User: Which surface does this 87-residue minibinder cover on its target, a bacterial peptidase C39-like domain-containing protein?

Target: MSIYLRNDSDNIVHQVMAQQQASSCAVASIWMARNQTKQMTIDESEWALAWNMYHRVVQDADFIPEAPAPMSLDPSAHSNDQDTFGNMFSRMGTFMDQVAQALRNDGLKVTFKTRFSPGITVDAWRLSDTTPAIILLGWYNGARRNGGHFIVASRRTSRGRVVYLDPWEGQLRELGIGPQYLSTGRFEQVIYIST

Starting binder: GTRTVTVSLTVNGVTISKDVTVDEDAEDLPKQISYAKETSDDYTVGLKSVLEEDEDGDKFIWVYARLYDKATDIFYIAESVINLADV

Predicted complex (target, then binder):
């Protein structure tokens, strides 16, 4: 588990979880947003959270493509669904529906701002120390979408910027309000999380 | 009422579609979930749609697709959202 302590420009300390798999950014985002919303550190591995989250998706047999098992996984996994779970955790990625369901199952409220196109922004005025958001963004080359990524929008700074917690290498970024993330990222969906 | 909406996604050059019956007046959202799957020698692809409601009371369909390319051992995904007011 790779947890970094990162300060924002207002000297607020954030726990930023670095994703452990190429496709586990959503799992790390849930870990960070859940801990912020509950104001506690839940000592749960990314693997354990992913297992609890993904067992519902394995029940979607007509949605989950059949594929060879990954070569290695957490050796503590002992289930008939281990091959499907391994592909979900390490290779296939996560959809926002699965994120929302995982948060609801943990007793949290999730509220959608529905717009699936490049150009949605976070409503920074809704963010607080107990009301983060999870964002789905897409990486774009012109009109072509080259994959997606999940990040947490944690809070609005005193200078009106948004603090983003990024599972990729456990980074903290402060950006102005807008639909862009780095050079090619564009926000596509946002869910707001509360108790 | 109920109506039929065609959901469709293209993922890695493969298009998968399904006609979905939605009941906009039902209280069982987001439980209205629909699936489709196609398998060939070259890939397997699945489609999922979920009827959901946003904070303003506007209903929408999340549409998801996953494709496994057997030749390259690569997974691809696509998603879209259909606002029912626009259909």
């Amino acid at each position: 588990m790779s947890i970094y302590l990162r300060n924002d420009s207002d000297n607020i300390v954030h726990q930023v979880m670095a994703q452990q798999q190429a496709s586990s950014c959503a799992v790390a985002s849930i870990w960070m947003a859940r801990n912020q919303t509950k104001q506690m550190t839940i000592d749960e591995s990314e693997w354990a959270l992913a297992w609890n989250m993904y067992h519902r998706v394995v029940q979607d047999a007509d949605f989950i493509p059949e594929a060879p098992a990954p070569m290695s996984l957490d050796p503590s996994a002992h289930s008939n669904d281990q091959d499907t779970f391994g592909n979900m955790f390490s290779r296939m990625g996560t959809f926002m529906d699965q994120v929302a369901q995982a948060l609801r199952n943990d007793g949290l409220k999730v509220t959608f701002k529905t717009r699936f196109s490049p150009g949605i922004t976070v409503d920074a005025w809704r963010l607080s120390d107990t009301t983060p958001a999870i964002i789905l963004l897409g990486w774009y080359n012109g009109a072509r979408r080259n994959g997606g990524h999940f990040i947490v929008a944690s809070r609005r700074t005193s200078r009106g910027r948004v603090v983003y917690l990024d599972p990729w290498e456990g980074q903290l970024r402060e950006l102005g309000i807008g639909p862009q993330y780095l050079s090619t990222g564009r926000f596509e969906q946002v869910i707001y999380i509360s108790t | 009422g109920t109506r039929t909406v065609t959901v469709s996604l293209t993922v890695n050059g493969v298009t998968i579609s399904k006609d979905v019956t939605v009941d906009e007046d039902a209280e069982d959202l987001p439980k209205q979930i629909s699936y489709a799957k196609e398998t060939s020698d070259d890939y397997t692809v699945g489609l999922k749609s979920v009827l959901e409601e946003d904070e303003d009371g506007d209903k929408f369909i999340w549409v998801y697709a996953r494709l496994y390319d057997k030749a390259t051992d690569i997974f691809y995904i696509a998603e879209s959202v259909i606002n029912l007011a626009d259909v």

Expert: Its strands cover a hydrophobic patch around target Phe63, Met92 and Phe95, and reach target Phe112, with charged residues around the rim. All structures and outcomes here are computed, not measured. Each round mutates the parent, the best binder so far; mutated residues are the binder's, and their contact partners are the target's.

User: Does Glu52Tyr+Arg66Lys+Ile77Phe weaken or strengthen predicted binding?

Expert: Glu52 pairs with target Arg104, Arg66 hydrogen-bonds to the Met92 and Gly93 backbone, and Ile77 touches Phe95. Predicted binding weakens. The pose shifts, the salt bridge and those hydrogen bonds disappear, and Phe77 finds no steady partner. Lysine probably cannot reproduce arginine's spread of hydrogen bonds.

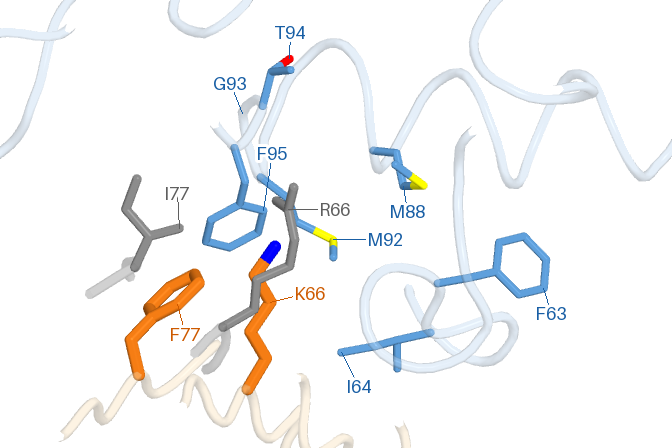
Arg66Lys+Ile77Phe near target Met92 and Phe95, with old side chains gray, new ones orange and target residues blue. In every panel, a dashed line is a polar contact in that particular model; the discussion ignores those that don't recur across predictions.

User: Would Phe60Tyr+Tyr64Ile+Ile77Met be predicted to bind more weakly than the parent, or more strongly?

Expert: Phe60 touches target Phe112, Tyr64 and Ile77 share Phe95, and Tyr64 bonds to the Asp97 backbone. Much more weakly, the prediction says. No reliable pose emerges, perhaps because Ile64 lacks tyrosine's ring and hydroxyl.

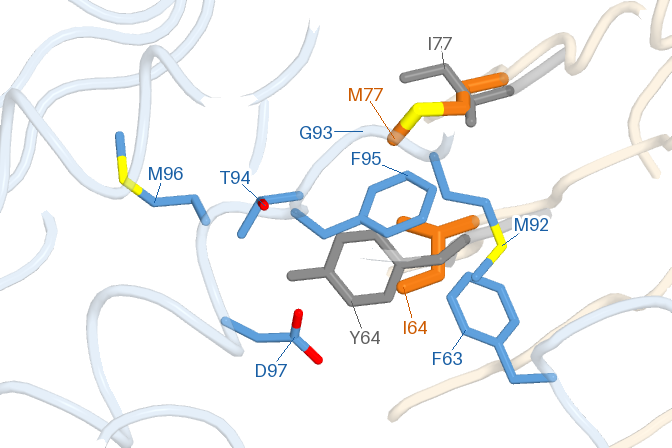
Tyr64Ile+Ile77Met near target Phe63, Phe95 and Asp97.

User: Would switching to Asp54Ser+Glu55Pro+Tyr68Lys improve our hit?

Expert: Asp54 touches target Thr114, Tyr68 touches Pro68, and Glu55 pairs with Lys113, Arg126 and the Phe112 backbone. No, a large predicted setback. The binder's placement becomes uncertain; proline, lacking an amide hydrogen, may disrupt the backbone pairing.

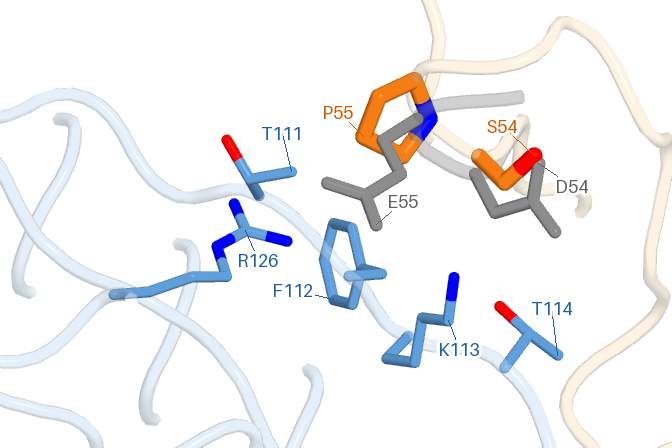
Glu55Pro+Asp54Ser laid onto the parent's pose, near target Phe112 and Arg126.

User: How should Glu52Pro+Arg66Lys+Ile77Glu rank against the parent?

Expert: The original residues contact target Arg104, Met92 and Phe95, respectively. The variant falls far below the parent in predicted binding. There is no dependable pose; proline may distort the binder's strand, compounding the loss of arginine.

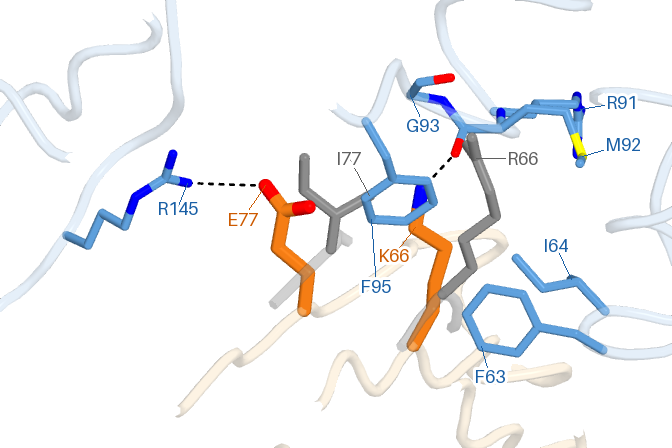
Arg66Lys+Ile77Glu near target Met92, Phe95 and Arg145.

User: If Glu52Arg+Glu55Tyr+Arg66Leu were the only difference, would computed binding stay the same?

Expert: Both glutamates form salt bridges, while Arg66 lies across the target's Phe63 and Phe95. No, binding is predicted to fall sharply. The pose is unresolved, but Arg52 could repel target Arg104, and leucine's side chain cannot hydrogen-bond.

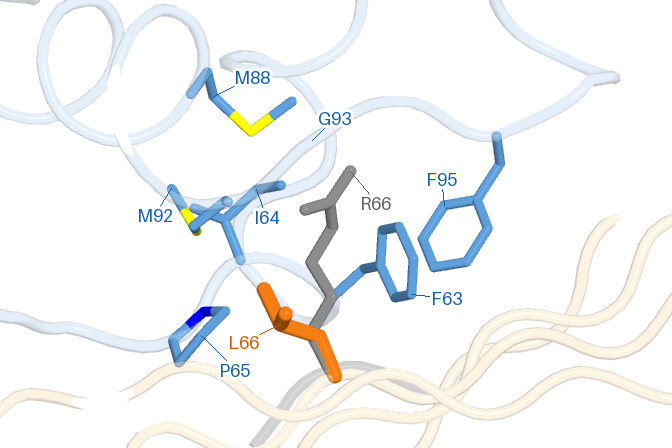
Arg66Leu laid onto the parent's pose, near target Phe63, Met92 and Phe95.

User: Does Tyr68Asp+Phe75Tyr+Ile77Leu weaken or strengthen predicted binding?

Expert: Tyr68 meets target Pro68, Ile77 meets Phe95, and Phe75 nestles among Ala67, Asn87, Arg91 and Met92. Modelled binding weakens greatly. No trustworthy pose results; aspartate may suit the proline surface poorly, or the added hydroxyl may not fit.

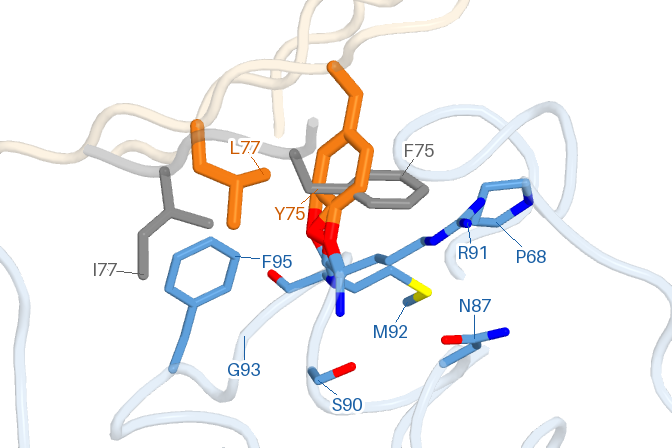
Phe75Tyr+Ile77Leu near target Asn87, Arg91 and Phe95.

User: Would Glu52Asp+Ile77Glu+Glu79Gln make predicted binding weaker or stronger?

Expert: Glu52 pairs with target Arg104, Ile77 touches Phe95, and Glu79 pairs with Arg145 but sits near acidic Glu188. Stronger, by prediction, so this becomes the parent. Glu77 still touches target Phe95, takes over the Arg145 bridge and bonds to the Gly148 backbone. Gln79 bonds to the target's Met96 backbone, while Asp52 only grazes Arg104. Relocating the charge plausibly preserves attraction while easing repulsion.

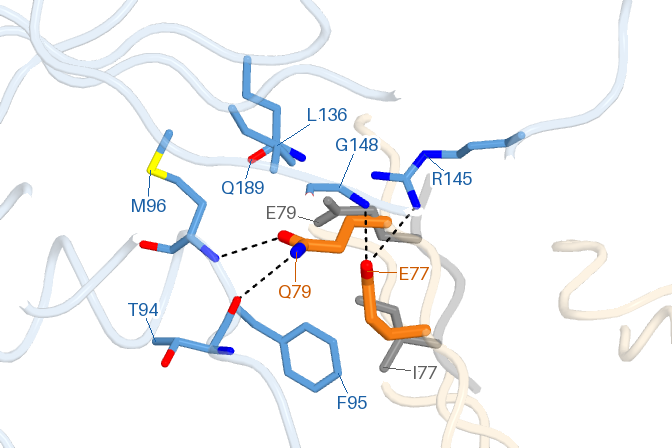
Glu79Gln+Ile77Glu near target Phe95, Met96 and Arg145.

User: Would adopting Glu55Met+Ala65Gly+Asp73Leu improve our hit?

Expert: Glu55 and Asp73 pair with target Arg126 and Arg91; Ala65 skims Phe95. No, a major setback is expected. Met55 keeps the backbone bond and reaches target Tyr192, but both salt bridges vanish, as does binder Glu77's. Nonpolar contact seems a poor substitute for charge pairing.

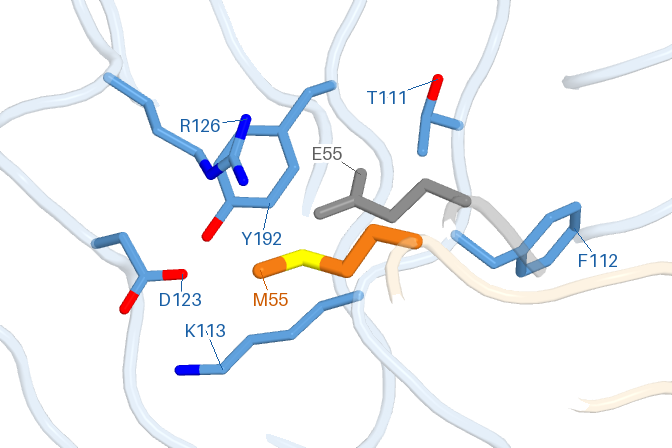
Glu55Met near target Phe112, Arg126 and Tyr192.

User: Where should Glu55Ile+Ala78Leu+Gln79Val rank?

Expert: Glu55 pairs with target Arg126, Ala78 grazes Phe95, and Gln79 bonds to the Met96 backbone. Far below the parent, as computed. The complex is poorly defined, possibly because two polar anchors become hydrocarbon.

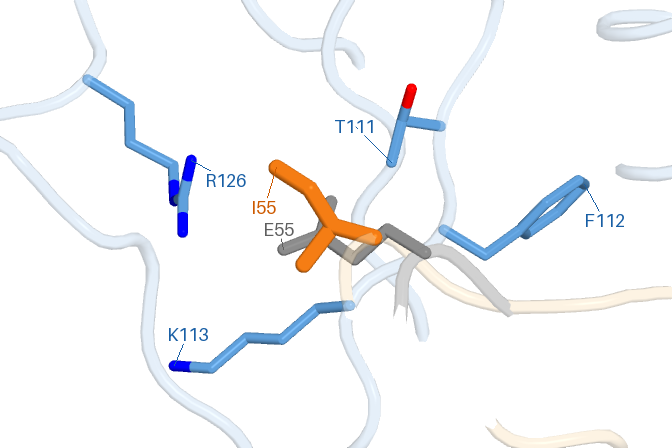
Glu55Ile near target Lys113 and Arg126.

User: With only Asp54Glu+Val81Ile+Asn83Glu changed, would modelled binding hold steady?

Expert: All three original residues contact target Thr114, Asp54 and Asn83 through hydrogen bonds. No, predicted binding drops steeply. All three replacements meet target Arg115 instead, and binder Glu55 loses its backbone bond to Phe112. Despite two new salt bridges, the larger side chains may pull this edge out of alignment.

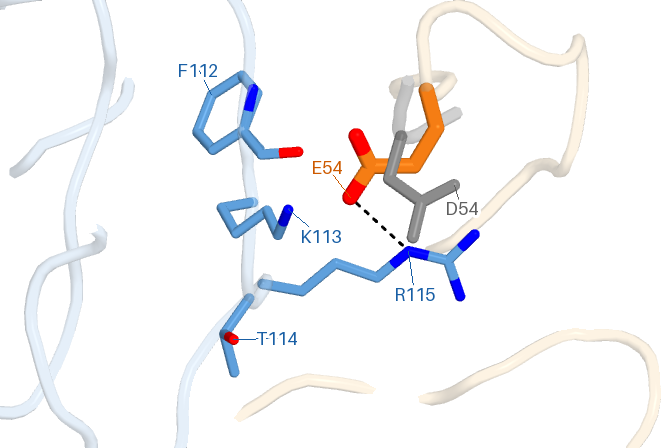
Asp54Glu near target Thr114 and Arg115.

User: Does Lys37Asn+Gly46Val+Tyr68Gln weaken or strengthen computed binding?

Expert: Lys37 pairs with target Glu66, Gly46 skims Phe63, and Tyr68 rests on Pro65. Predicted binding weakens severely. No clear pose remains; valine might crowd target Phe63 while the other mutations remove a charge and a ring.

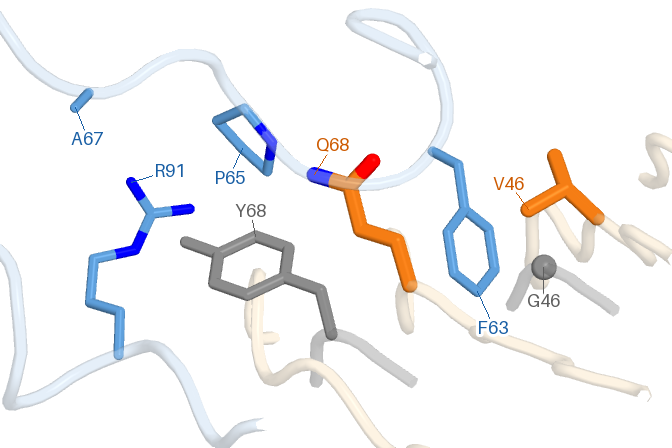
Tyr68Gln+Gly46Val near target Phe63 and Pro65.

User: Would Pro30Ser+Leu51Val+Trp62Gln be expected to give weaker or stronger binding?

Expert: Pro30 grazes target Arg104, Leu51 has no steady partner, and Trp62 covers Met96, Asp97, Phe112 and Gln189. Stronger is the prediction, making this the parent. Gln62 hydrogen-bonds to target Gln189 and binder Val50 now meets Asp97, while Ser30 and Val51 add no contacts. A smaller polar residue may fit this partly polar spot better, though its effect is not isolated.

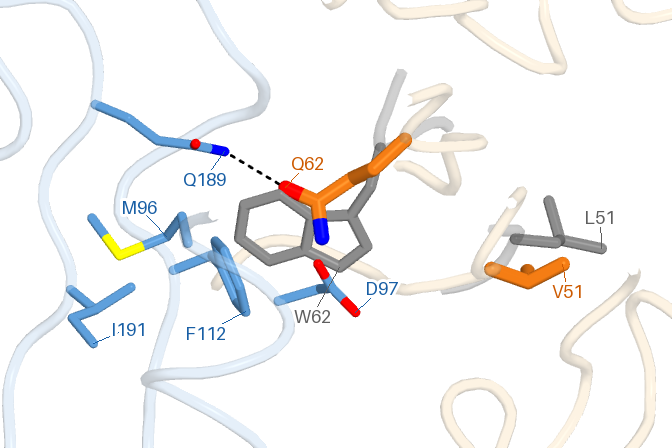
Trp62Gln+Leu51Val near target Asp97, Phe112 and Gln189.

User: Would moving to Lys37Arg+Leu47Asn+Phe60His improve our hit?

Expert: Lys37 touches target Asp62, Leu47 brushes Phe63, and Phe60 lies against Phe112 and Arg115. No, a large computed setback. Arg37 makes only glancing contacts, Asn47 and His60 hold none, and binder Glu55 loses its backbone bond. The phenyl ring may help brace that pairing.

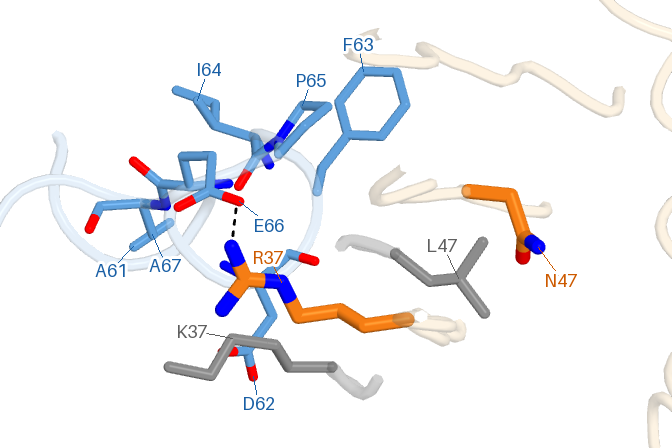
Lys37Arg+Leu47Asn near target Asp62, Phe63 and Glu66.

User: How should Gln62Ala+Asp73Gly+Asn83Asp rank?

Expert: Gln62 bonds to target Gln189, Asp73 pairs with Arg91, and Asn83 now lacks a steady partner. Below the parent in predicted binding. Ala62 loses contact and Gly73 keeps only a backbone bond, losses that apparently outweigh Asp83's new bridge to target Arg115.

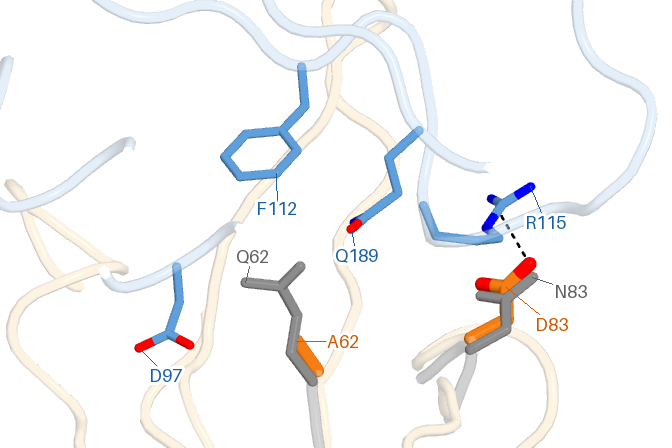
Gln62Ala+Asn83Asp near target Arg115 and Gln189.

User: If Lys37Arg+Glu55Leu+Leu67Pro were the only difference, would predicted binding be unchanged?

Expert: Lys37 touches target Asp62, Glu55 pairs with Arg126, and Leu67 skims Pro65. No, binding is expected to decrease. Arg37 gains a bridge to target Asp62, while Leu55 keeps the backbone bond but forfeits the Arg126 bridge. That loss, or proline within a binder strand, could be responsible.

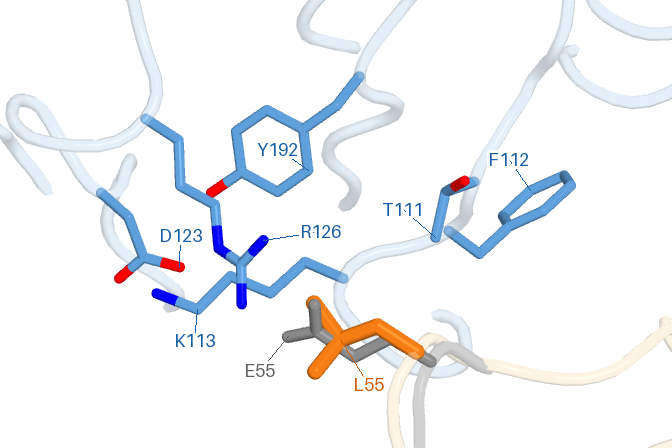
Glu55Leu near target Lys113, Arg126 and Tyr192.

User: Does Leu47Tyr+Phe60Met+Phe75Leu weaken or strengthen modelled binding?

Expert: Leu47 brushes target Phe63, Phe60 meets Phe112 and Arg115, and Phe75 occupies the niche beside Arg91. Predicted binding weakens. Tyr47 finds no partner, Met60 retains only target Phe112, and Leu75 only Met92. Flat rings probably cover these surfaces better.

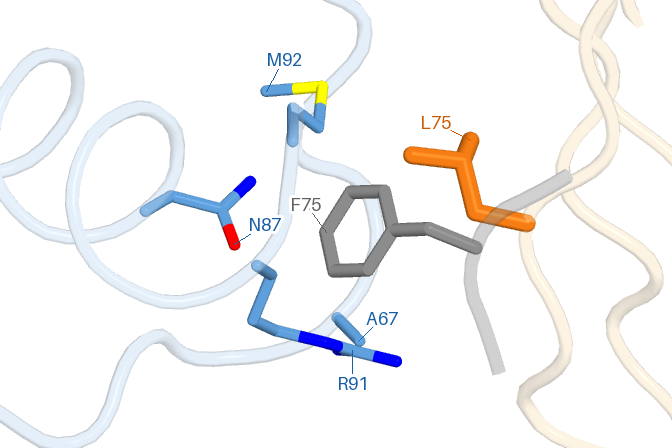
Phe75Leu near target Ala67, Asn87, Arg91 and Met92.

User: Would Val50Ile+Glu55Asp+Phe60Val leave predicted binding weaker or stronger?

Expert: Val50 touches target Asp97, Glu55 pairs with Arg126, and Phe60 rests on Phe112. Much weaker, as modelled. Ile50 and Asp55 preserve those contacts, but binder Val60, Asp52 and Asp54 all lose their packing against target Phe112, and Gln62 loses its hydrogen bond. The missing ring is a plausible cause.

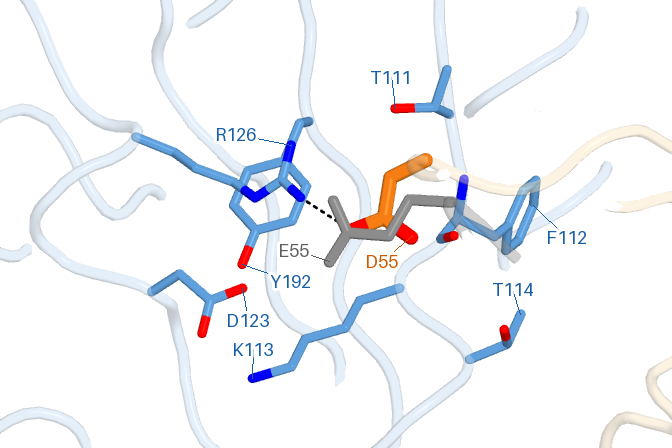
Glu55Asp near target Phe112, Lys113 and Arg126.

User: Which design comes out best overall?

Expert: The one carrying Glu52Asp+Ile77Glu+Glu79Gln and Pro30Ser+Leu51Val+Trp62Gln. It is predicted to bind far better than the start, with a confidently modelled interface.

Final binder: GTRTVTVSLTVNGVTISKDVTVDEDAEDLSKQISYAKETSDDYTVGLKSVVDEDEDGDKFIQVYARLYDKATDIFYEAQSVINLADV

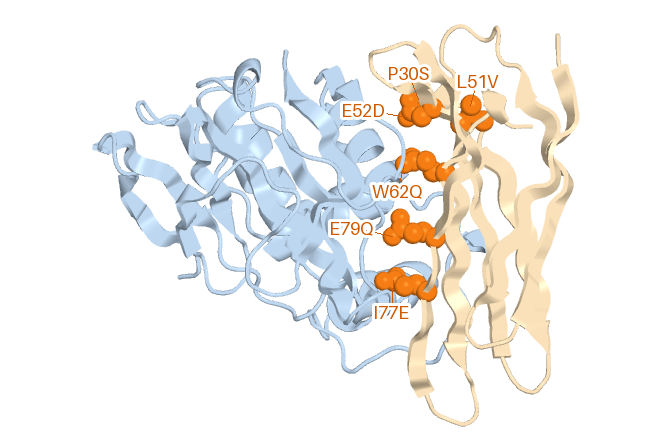
The final complex, with the target pale blue, the binder pale orange and side chains that differ from the start as orange spheres.

User: What does this target want from a binder?

Expert: Mutations come in threes here, so individual preferences are inferences. The predictions favor aromatic binder residues over the target's hydrophobic surfaces: Phe60 on Phe112, Tyr64 on Phe63 and Phe95, Tyr68 by Pro68, and Phe75 beside Met92. Binder Arg66 supplies both packing and a hydrogen bond to the target backbone.

Around the rim, they favor acids at binder positions 52, 55 and 73, facing target Arg104, Arg126 and Arg91, with a short Asp54 and the backbone bond from position 55 to target Phe112 intact. Binder Lys48, never varied, pairs with target Asp60 and Asp97. Glutamine appears to suit binder positions 62 and 79, alongside glutamate at 77.

The predictions disfavor prolines in the contacting strands or at position 55, hydrophobic replacements for the rim acids, smaller residues at 60, 64, 68 and 75, and new salt bridges gained at the expense of existing hydrogen bonds.